Student: The target is a SpoU-type tRNA/rRNA methyltransferase domain protein from a marine sediment metagenome: MEIDGEEMRSVAMIRTKHWNNAYSVMRTANGLGFDYVYLVDLGMGKPPRMNRKKIDLGRRPHDMFQLLTMERFMEEVVPSYNVVSMELTEEAQELVEFEWPENPLIVVGPENGDIPDNILGVGQQVKVSMRDVVNCFNVACAASIAMWDYSSKVKK

The starting design is an 80-residue minibinder: GKLKVKVNGLELTLNADGSQSIEEDKAKYEELAENGVTVKMLREAFDEIEDDEAALNAFRFAPLYRLWRFRNGLLTPDDQ

Predicted starting complex, target first:
């Protein structure tokens, strides 16, 4: 029952194609007290040149994100968390009714694709139902909605 | 190239370009833990790196070590 120390909470972005989405998630994660943003199997090039003084993320940006292959993500990250994938499937629970596990890892997929099945099969799936005039939220918005929902439901 | 960082009397060697090997890094985690190196010590050592790109690459090692320590029941307040 008792927690071994500090809980971890983080976000993973799978095959993200645009750095502006990654940076938006990093800024939101920092503002809401999330530990890390894992960028997995990048769909884009290396990050733009950065230095420790240029990034307005509220702490040193190189502590905020990790660039990982899928293999490293599955082996070194996933076992440390309880995975919560954001997907619009019939199997997914509505986020508003969702009870967050300890040590959550919120996972969002690429801008123009789905979260891979090897990740969806681990942990739980959540969705935010939308009016039928919109197909899906922007990936950074989806991640931000989930992070805020976590923060509003779970005391620090 | 290689980046060499001294931390708590141990010399840690990392790839300067930020590339990583699961097997090589597991050996590094074990050696760091055996020598009492915490995540705080790593961050402090990495903070002294003058080259911003090398520093960014080195700092990415620290969260993976933190996760490894968590999985192995080794996490302490200094591993935040």
């Amino acid at each position: 029952m008792e927690i071994d120390g500090e809980e971890m909470r983080s976000v993973a972005m799978i095959r993200t194609k645009h750095w502006n989405n990654a940076y938006s998630v990093m800024r939101t994660a920092n503002g809401l007290g999330f530990d890390y943003v894992y960028l997995v199997d990048l769909g884009m090039g290396k990050p733009p040149r950065m230095n420790r003084k240029k990034i307005d993320l509220g702490r040193r940006p190189h502590d905020m994100f990790q660039l990982l292959t899928m293999e490293r993500f599955m082996e070194e990250v996933v076992p440390s968390y309880n995975v919560v994938s954001m997907e619009l499937t019939e199997e997914a629970q509505e986020l508003v009714e969702f009870e967050w596990p300890e040590n959550p890892l919120i996972v969002v997929g690429p801008e123009n694709g789905d979260i891979p099945d090897n990740i969806l099969g681990v942990g739980q799936q959540v969705k935010v139902s939308m009016r039928d005039v919109v197909n899906c939220f922007n990936v950074a918005c989806a991640a931000s909605i989930a992070m805020w929902d976590y923060s509003s439901k779970v005391k620090k | 190239g290689k980046l060499k960082v001294k931390v708590n009397g141990l010399e840690l060697t990392l790839n300067a370009d930020g590339s990583q090997s699961i097997e090589e890094d597991k050996a590094k985690y074990e050696e760091l833990a055996e020598n009492g190196v915490t995540v705080k010590m790593l961050r402090e050592a990495f903070d002294e790196i003058e080259d911003d790109e090398a520093a960014l690459n080195a700092f990415r090692f620290a969260p993976l070590y933190r996760l490894w320590r968590f999985r192995n029941g080794l996490l302490t307040p200094d591993d935040q």

How does it sit?

Tutor: Every structure and change in binding here is predicted, not measured. The binder's third helix runs across target His62, Tyr36, Tyr38, Met8 and Ser80. Its first helix meets target Arg72, Glu75 and Glu76, and its second reaches target Tyr36, Arg52 and Arg60.

Student: With Pro63→His in the binder, is binding tightened or loosened?

Tutor: Greatly tightened, by prediction, and the mutation is carried forward. This third-helix proline rests against target Tyr36 and Gln66. Histidine keeps both contacts and hydrogen-bonds to target Tyr38 as the binder shifts. That bond probably helps, as may removing proline from a helix.

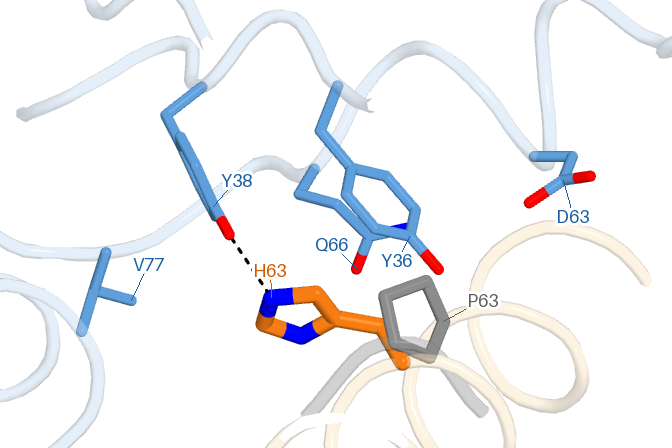
Pro63→His near target Tyr36, Tyr38 and Gln66, with the old side chain gray, the new orange and target residues blue. In every panel, a dashed line is a polar contact in that particular model; the text goes by what most predictions agree on, which may be fewer bonds.

Student: How does Phe59→His compare with the best design so far?

Tutor: Its predicted affinity is a close match, so the mutation is not kept. The smaller third-helix ring loses target Arg60 but still meets His62 and Asp63, which apparently suffices.

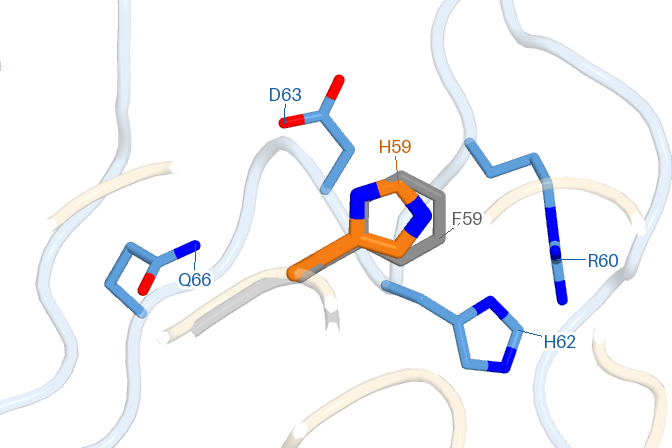
Phe59→His near target Arg60, His62 and Asp63.

Student: Tighter or looser after Ser21→Ala/Arg60→Glu/Arg66→Leu?

Tutor: Much looser, as modelled. Binder Glu60 turns a repulsion with target Arg72 into a salt bridge, but Leu66, also in the third helix, gives up the bridge to target Asp35. Loop residue 21 contributes little contact either way. No single mutation can be blamed.

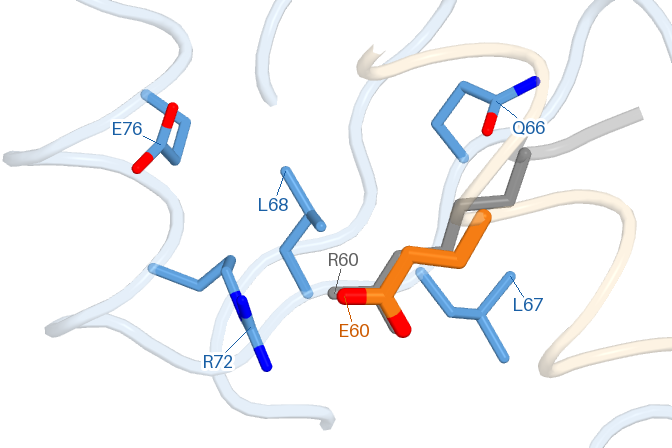
Arg60→Glu near target Leu68 and Arg72.

Student: Does Pro77→Val compromise recognition of the target?

Tutor: No, predicted recognition is essentially unaffected. Either loop residue only grazes the target around Gly5, and proline stays.

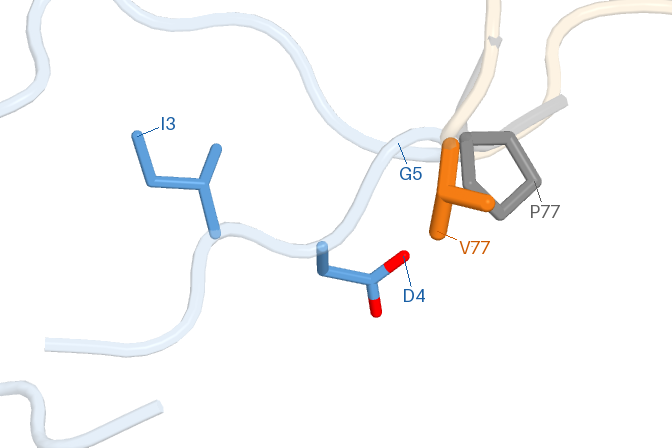
Pro77→Val near target Ile3 and Gly5.

Student: Which way does affinity move with Phe59→His/Arg60→Ala/Gln80→Arg?

Tutor: Downward, in the prediction. Alanine removes the repulsion with target Arg72, but binder His59 keeps only target His62, and the new terminal arginine finds no lasting partner. The binder shifts, and its Arg43 loses a hydrogen bond to target Tyr36.

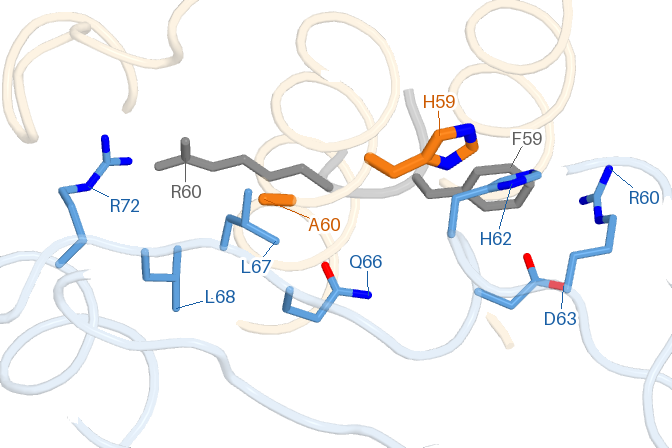
Phe59→His/Arg60→Ala near target His62, Gln66 and Arg72.

Student: Does Glu48→Leu/Leu67→Arg/Leu75→Trp tighten or loosen binding?

Tutor: It is predicted to loosen it greatly, leaving no reliable placement. Beforehand, binder Leu67 lies against target Met8 and Val77, while loop residues 48 and 75 lie near target Arg52 and Gly5, respectively. A charge may suit Leu67's hydrophobic patch poorly, though that mutation is not isolated.

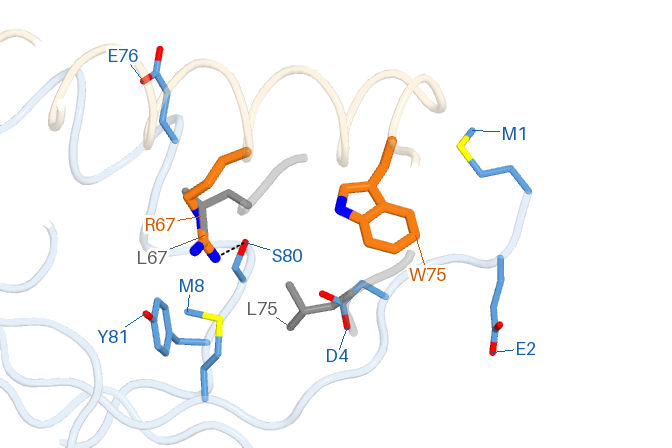
Leu67→Arg/Leu75→Trp near target Asp4, Met8 and Tyr81.

Student: How does the Ser21→Tyr variant compare?

Tutor: It falls short of the best design so far in computed affinity. The loop serine skims target Arg72 and Glu76, whereas tyrosine settles on nothing. Binder Gln20 loses its backbone hydrogen bond to target Arg72, so the bulk may disturb the loop.

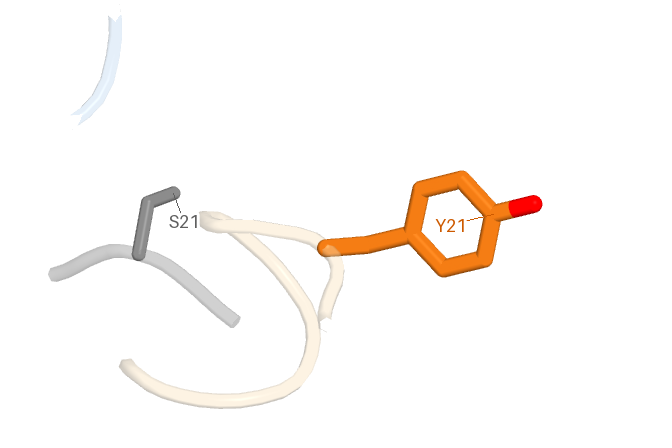
Ser21→Tyr, with the old binder laid onto the new pose and no target residue close enough to draw.

Student: Tighter or looser after Arg71→Tyr?

Tutor: Far looser, by prediction. This third-helix arginine hydrogen-bonds to target Ser80 and the backbone of Glu76. A rigid ring probably cannot replace those bonds, but there is no trustworthy pose to inspect.

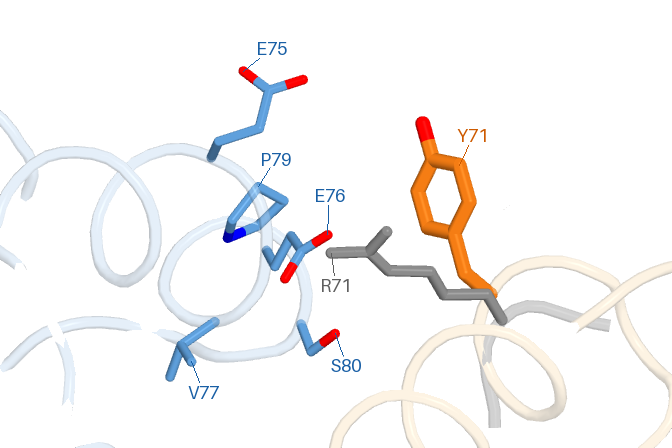
Arg71→Tyr near target Glu76, Pro79 and Ser80.

Student: Does Arg66→His/Leu67→Glu/Gln80→Pro compromise recognition?

Tutor: Yes, severely in the model, and the binder's placement becomes uncertain. Losing the arginine that pairs with target Asp35 could hurt, as could putting a charge beside target Met8 and Val77. The terminal glutamine has little contact to lose.

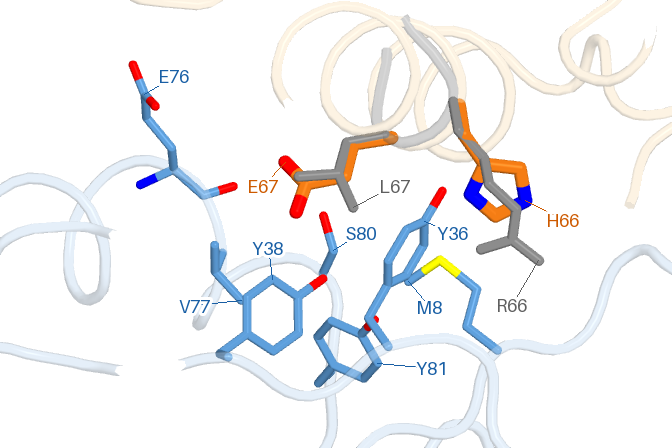
Arg66→His/Leu67→Glu laid onto the earlier design's pose, near target Met8, Tyr36 and Val77.

Student: Which way does affinity move with Arg43→Glu?

Tutor: Downward, as computed. The second-helix arginine hydrogen-bonds to target Tyr36 and forms a salt bridge with Asp63. Glutamate loses both and probably repels that aspartate.

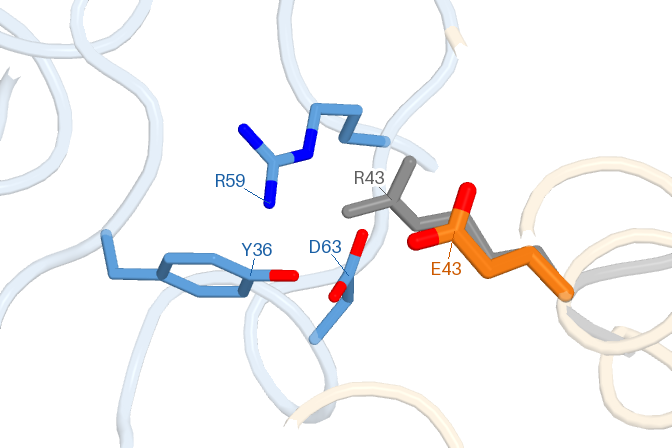
Arg43→Glu near target Tyr36, Arg59 and Asp63.

Student: With Phe59→Val, is binding tightened or loosened?

Tutor: Loosened, by the look of the prediction. Valine keeps target His62 and Asp63 but loses Arg60. Histidine alone does likewise without penalty, so the cause may be the missing ring or the accompanying shift, which breaks binder Arg43's bond to target Tyr36.

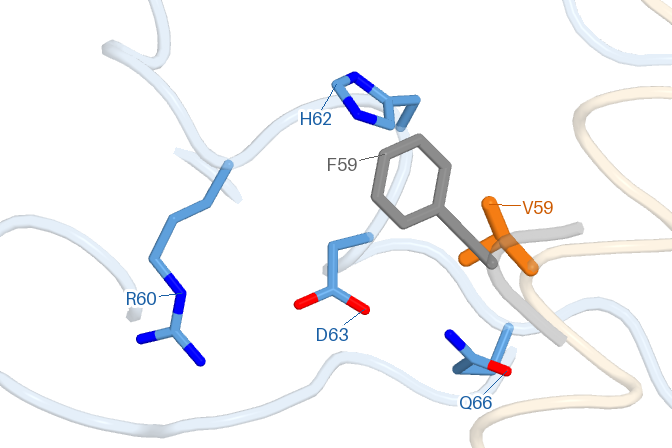
Phe59→Val near target Arg60, His62 and Asp63.

Student: How does Arg71→His compare with the best design so far?

Tutor: Its predicted affinity falls short. Histidine keeps the hydrogen bond to target Ser80 and touches Pro79, but loses the Glu76 backbone as the binder moves. Together with the tyrosine variant, this suggests arginine's reach matters.

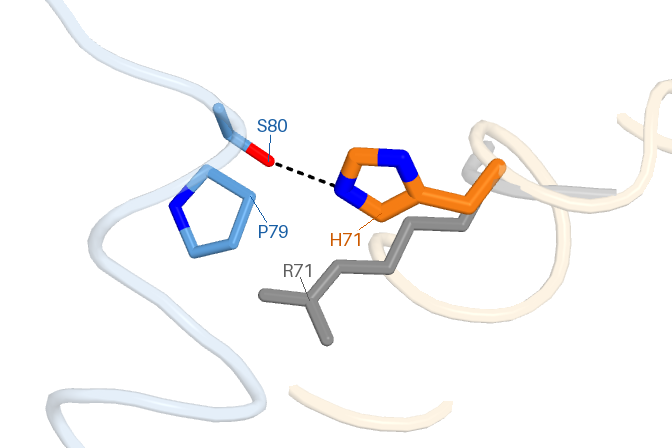
Arg71→His near target Pro79 and Ser80, with the old binder laid onto the new pose.

Student: Tighter or looser after Asp47→Gln?

Tutor: Neither, really, as modelled, so aspartate stays. This second-helix position loses its salt bridge and backbone bond to target Arg52, but glutamine lies against target Lys54 and Arg60, perhaps compensating.

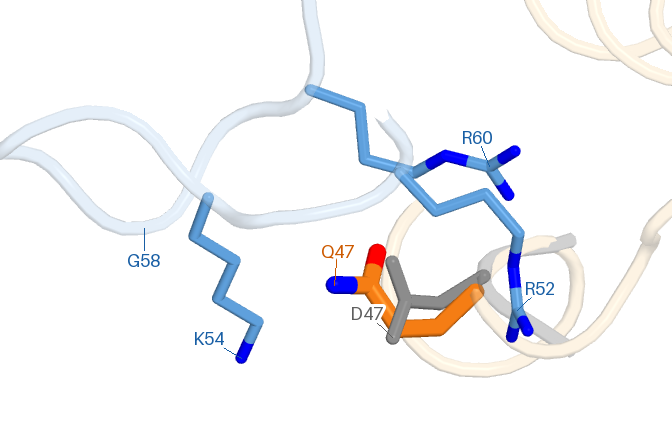
Asp47→Gln near target Arg52, Lys54 and Arg60.

Student: Does Arg43→Trp/Ile49→Ala/Arg66→Phe compromise recognition?

Tutor: Yes, predicted recognition suffers badly. Tryptophan touches target Asp63 and phenylalanine target Met8, but the salt bridges to target Asp63 and Asp35 vanish. The binder shifts, and its loop residue 49 loses a backbone bond to target Arg60. Any of these losses could contribute.

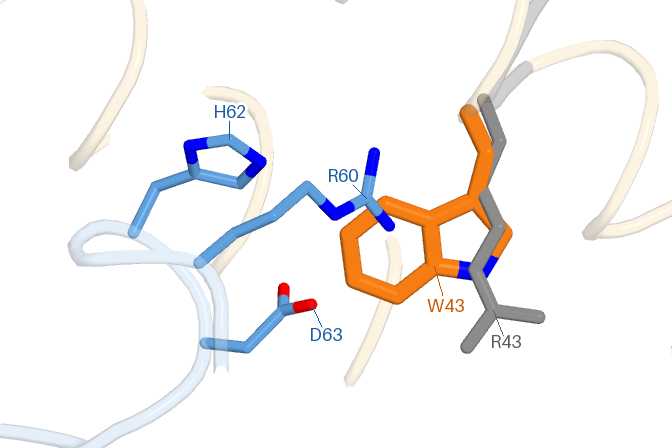
Arg43→Trp near target Arg60, His62 and Asp63, with the old binder laid onto the new pose.

Student: Which way does affinity move with Ile22→Val/Asp47→Glu/Arg66→Trp?

Tutor: Sharply downward, by prediction. The first-helix valine gains packing and glutamate pairs with target Arg60, but position 47's backbone bonds disappear, and tryptophan trades target Asp35 and Tyr36 for Met8. Replacing binder Arg66 is again a suspect, though never the sole change.

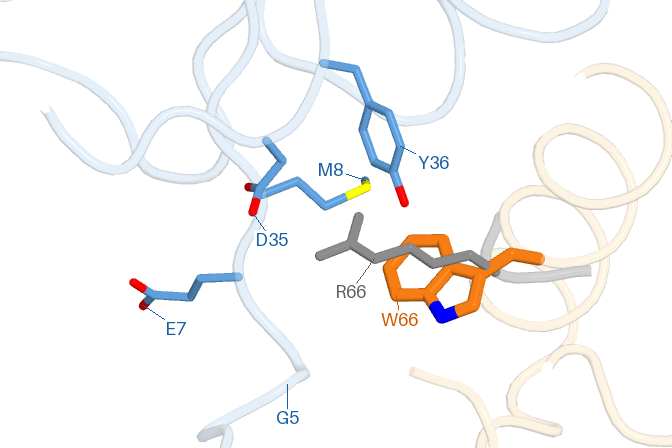
Arg66→Trp near target Met8, Asp35 and Tyr36.

Student: With Ala55→Leu/Arg60→Ala/Leu64→Arg, is binding tightened or loosened?

Tutor: Tightened, as modelled, making this the best design so far. All three lie in the third helix. Binder Leu55 keeps contact with target His62, and Ala60 sheds a repulsion with target Arg72. Where leucine only brushes the surface, binder Arg64 hydrogen-bonds to target Gln66 and pairs with Glu76, despite nearby Arg72. Those bonds plausibly help, but the credit belongs to the set.

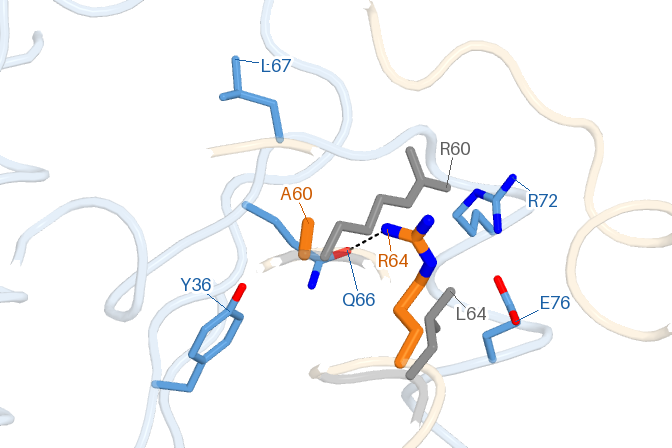
Arg60→Ala/Leu64→Arg near target Gln66, Arg72 and Glu76.

Student: How does Glu50→Gln/Leu55→Ile/Arg64→Glu compare with that design?

Tutor: It falls far short in predicted affinity. Binder loop residue 50 keeps its backbone bond to target Arg52, and isoleucine still meets target His62. Binder Glu64 pairs with target Arg72 but probably repels target Glu76, which also loses its hydrogen bond from binder Tyr29.

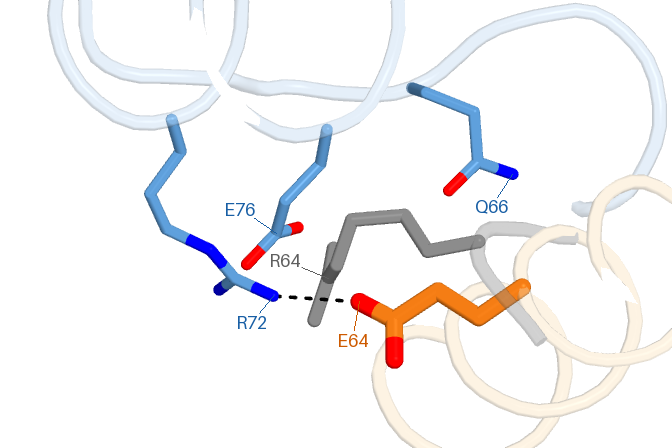
Arg64→Glu near target Gln66, Arg72 and Glu76.

Student: Tighter or looser after Leu55→Ile alone?

Tutor: Neither, in the prediction, and leucine stays. Both rest against target His62. That points to the other mutations for the preceding drop, most plausibly the charge reversal at binder position 64.

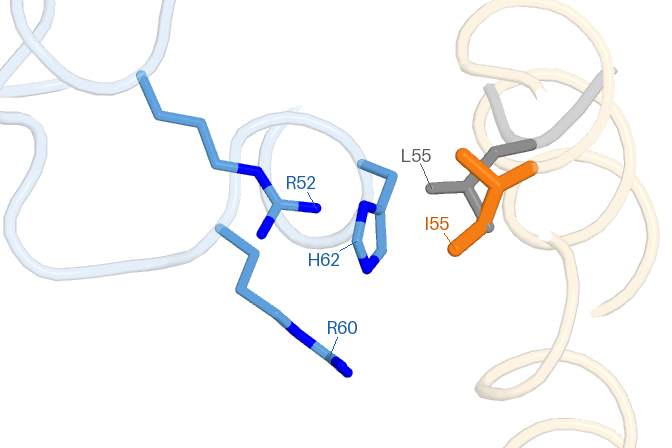
Leu55→Ile near target Arg52, Arg60 and His62.

Student: Which design is best overall?

Tutor: The one carrying Ala55→Leu/Arg60→Ala/Pro63→His/Leu64→Arg, predicted to bind far better than the start: GKLKVKVNGLELTLNADGSQSIEEDKAKYEELAENGVTVKMLREAFDEIEDDEALLNAFAFAHRYRLWRFRNGLLTPDDQ

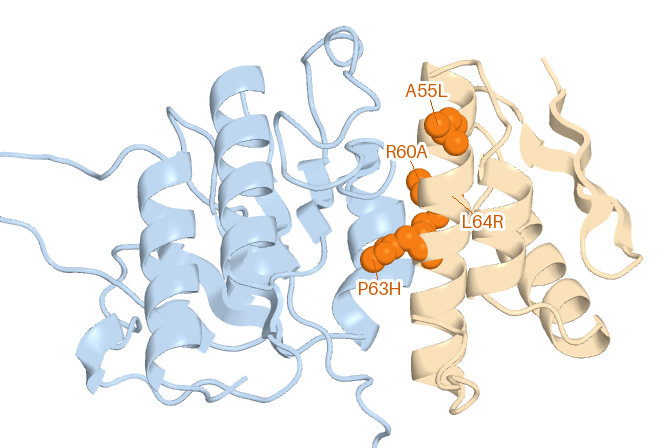
The final complex, target pale blue and binder pale orange, with side chains that differ from the start as orange spheres.

Student: What does this target want from a binder?

Tutor: The predictions favor a third helix that combines polar anchors with hydrophobic packing. Single mutations support histidine at binder position 63 for target Tyr38, arginine at 71 for target Glu76 and Ser80, and a ring at 59 against target His62. In the second helix, they favor arginine over glutamate at 43, beside target Asp63.

Less directly, combined mutations favor arginine at binder position 64 facing target Glu76, leucine at 67 against target Met8 and Val77, and arginine at 66, although its bridge to target Asp35 is absent from the final model. The predictions argue against proline at binder position 63, acids at 43 or 64, charges at 67, and trading the anchoring arginines for rings.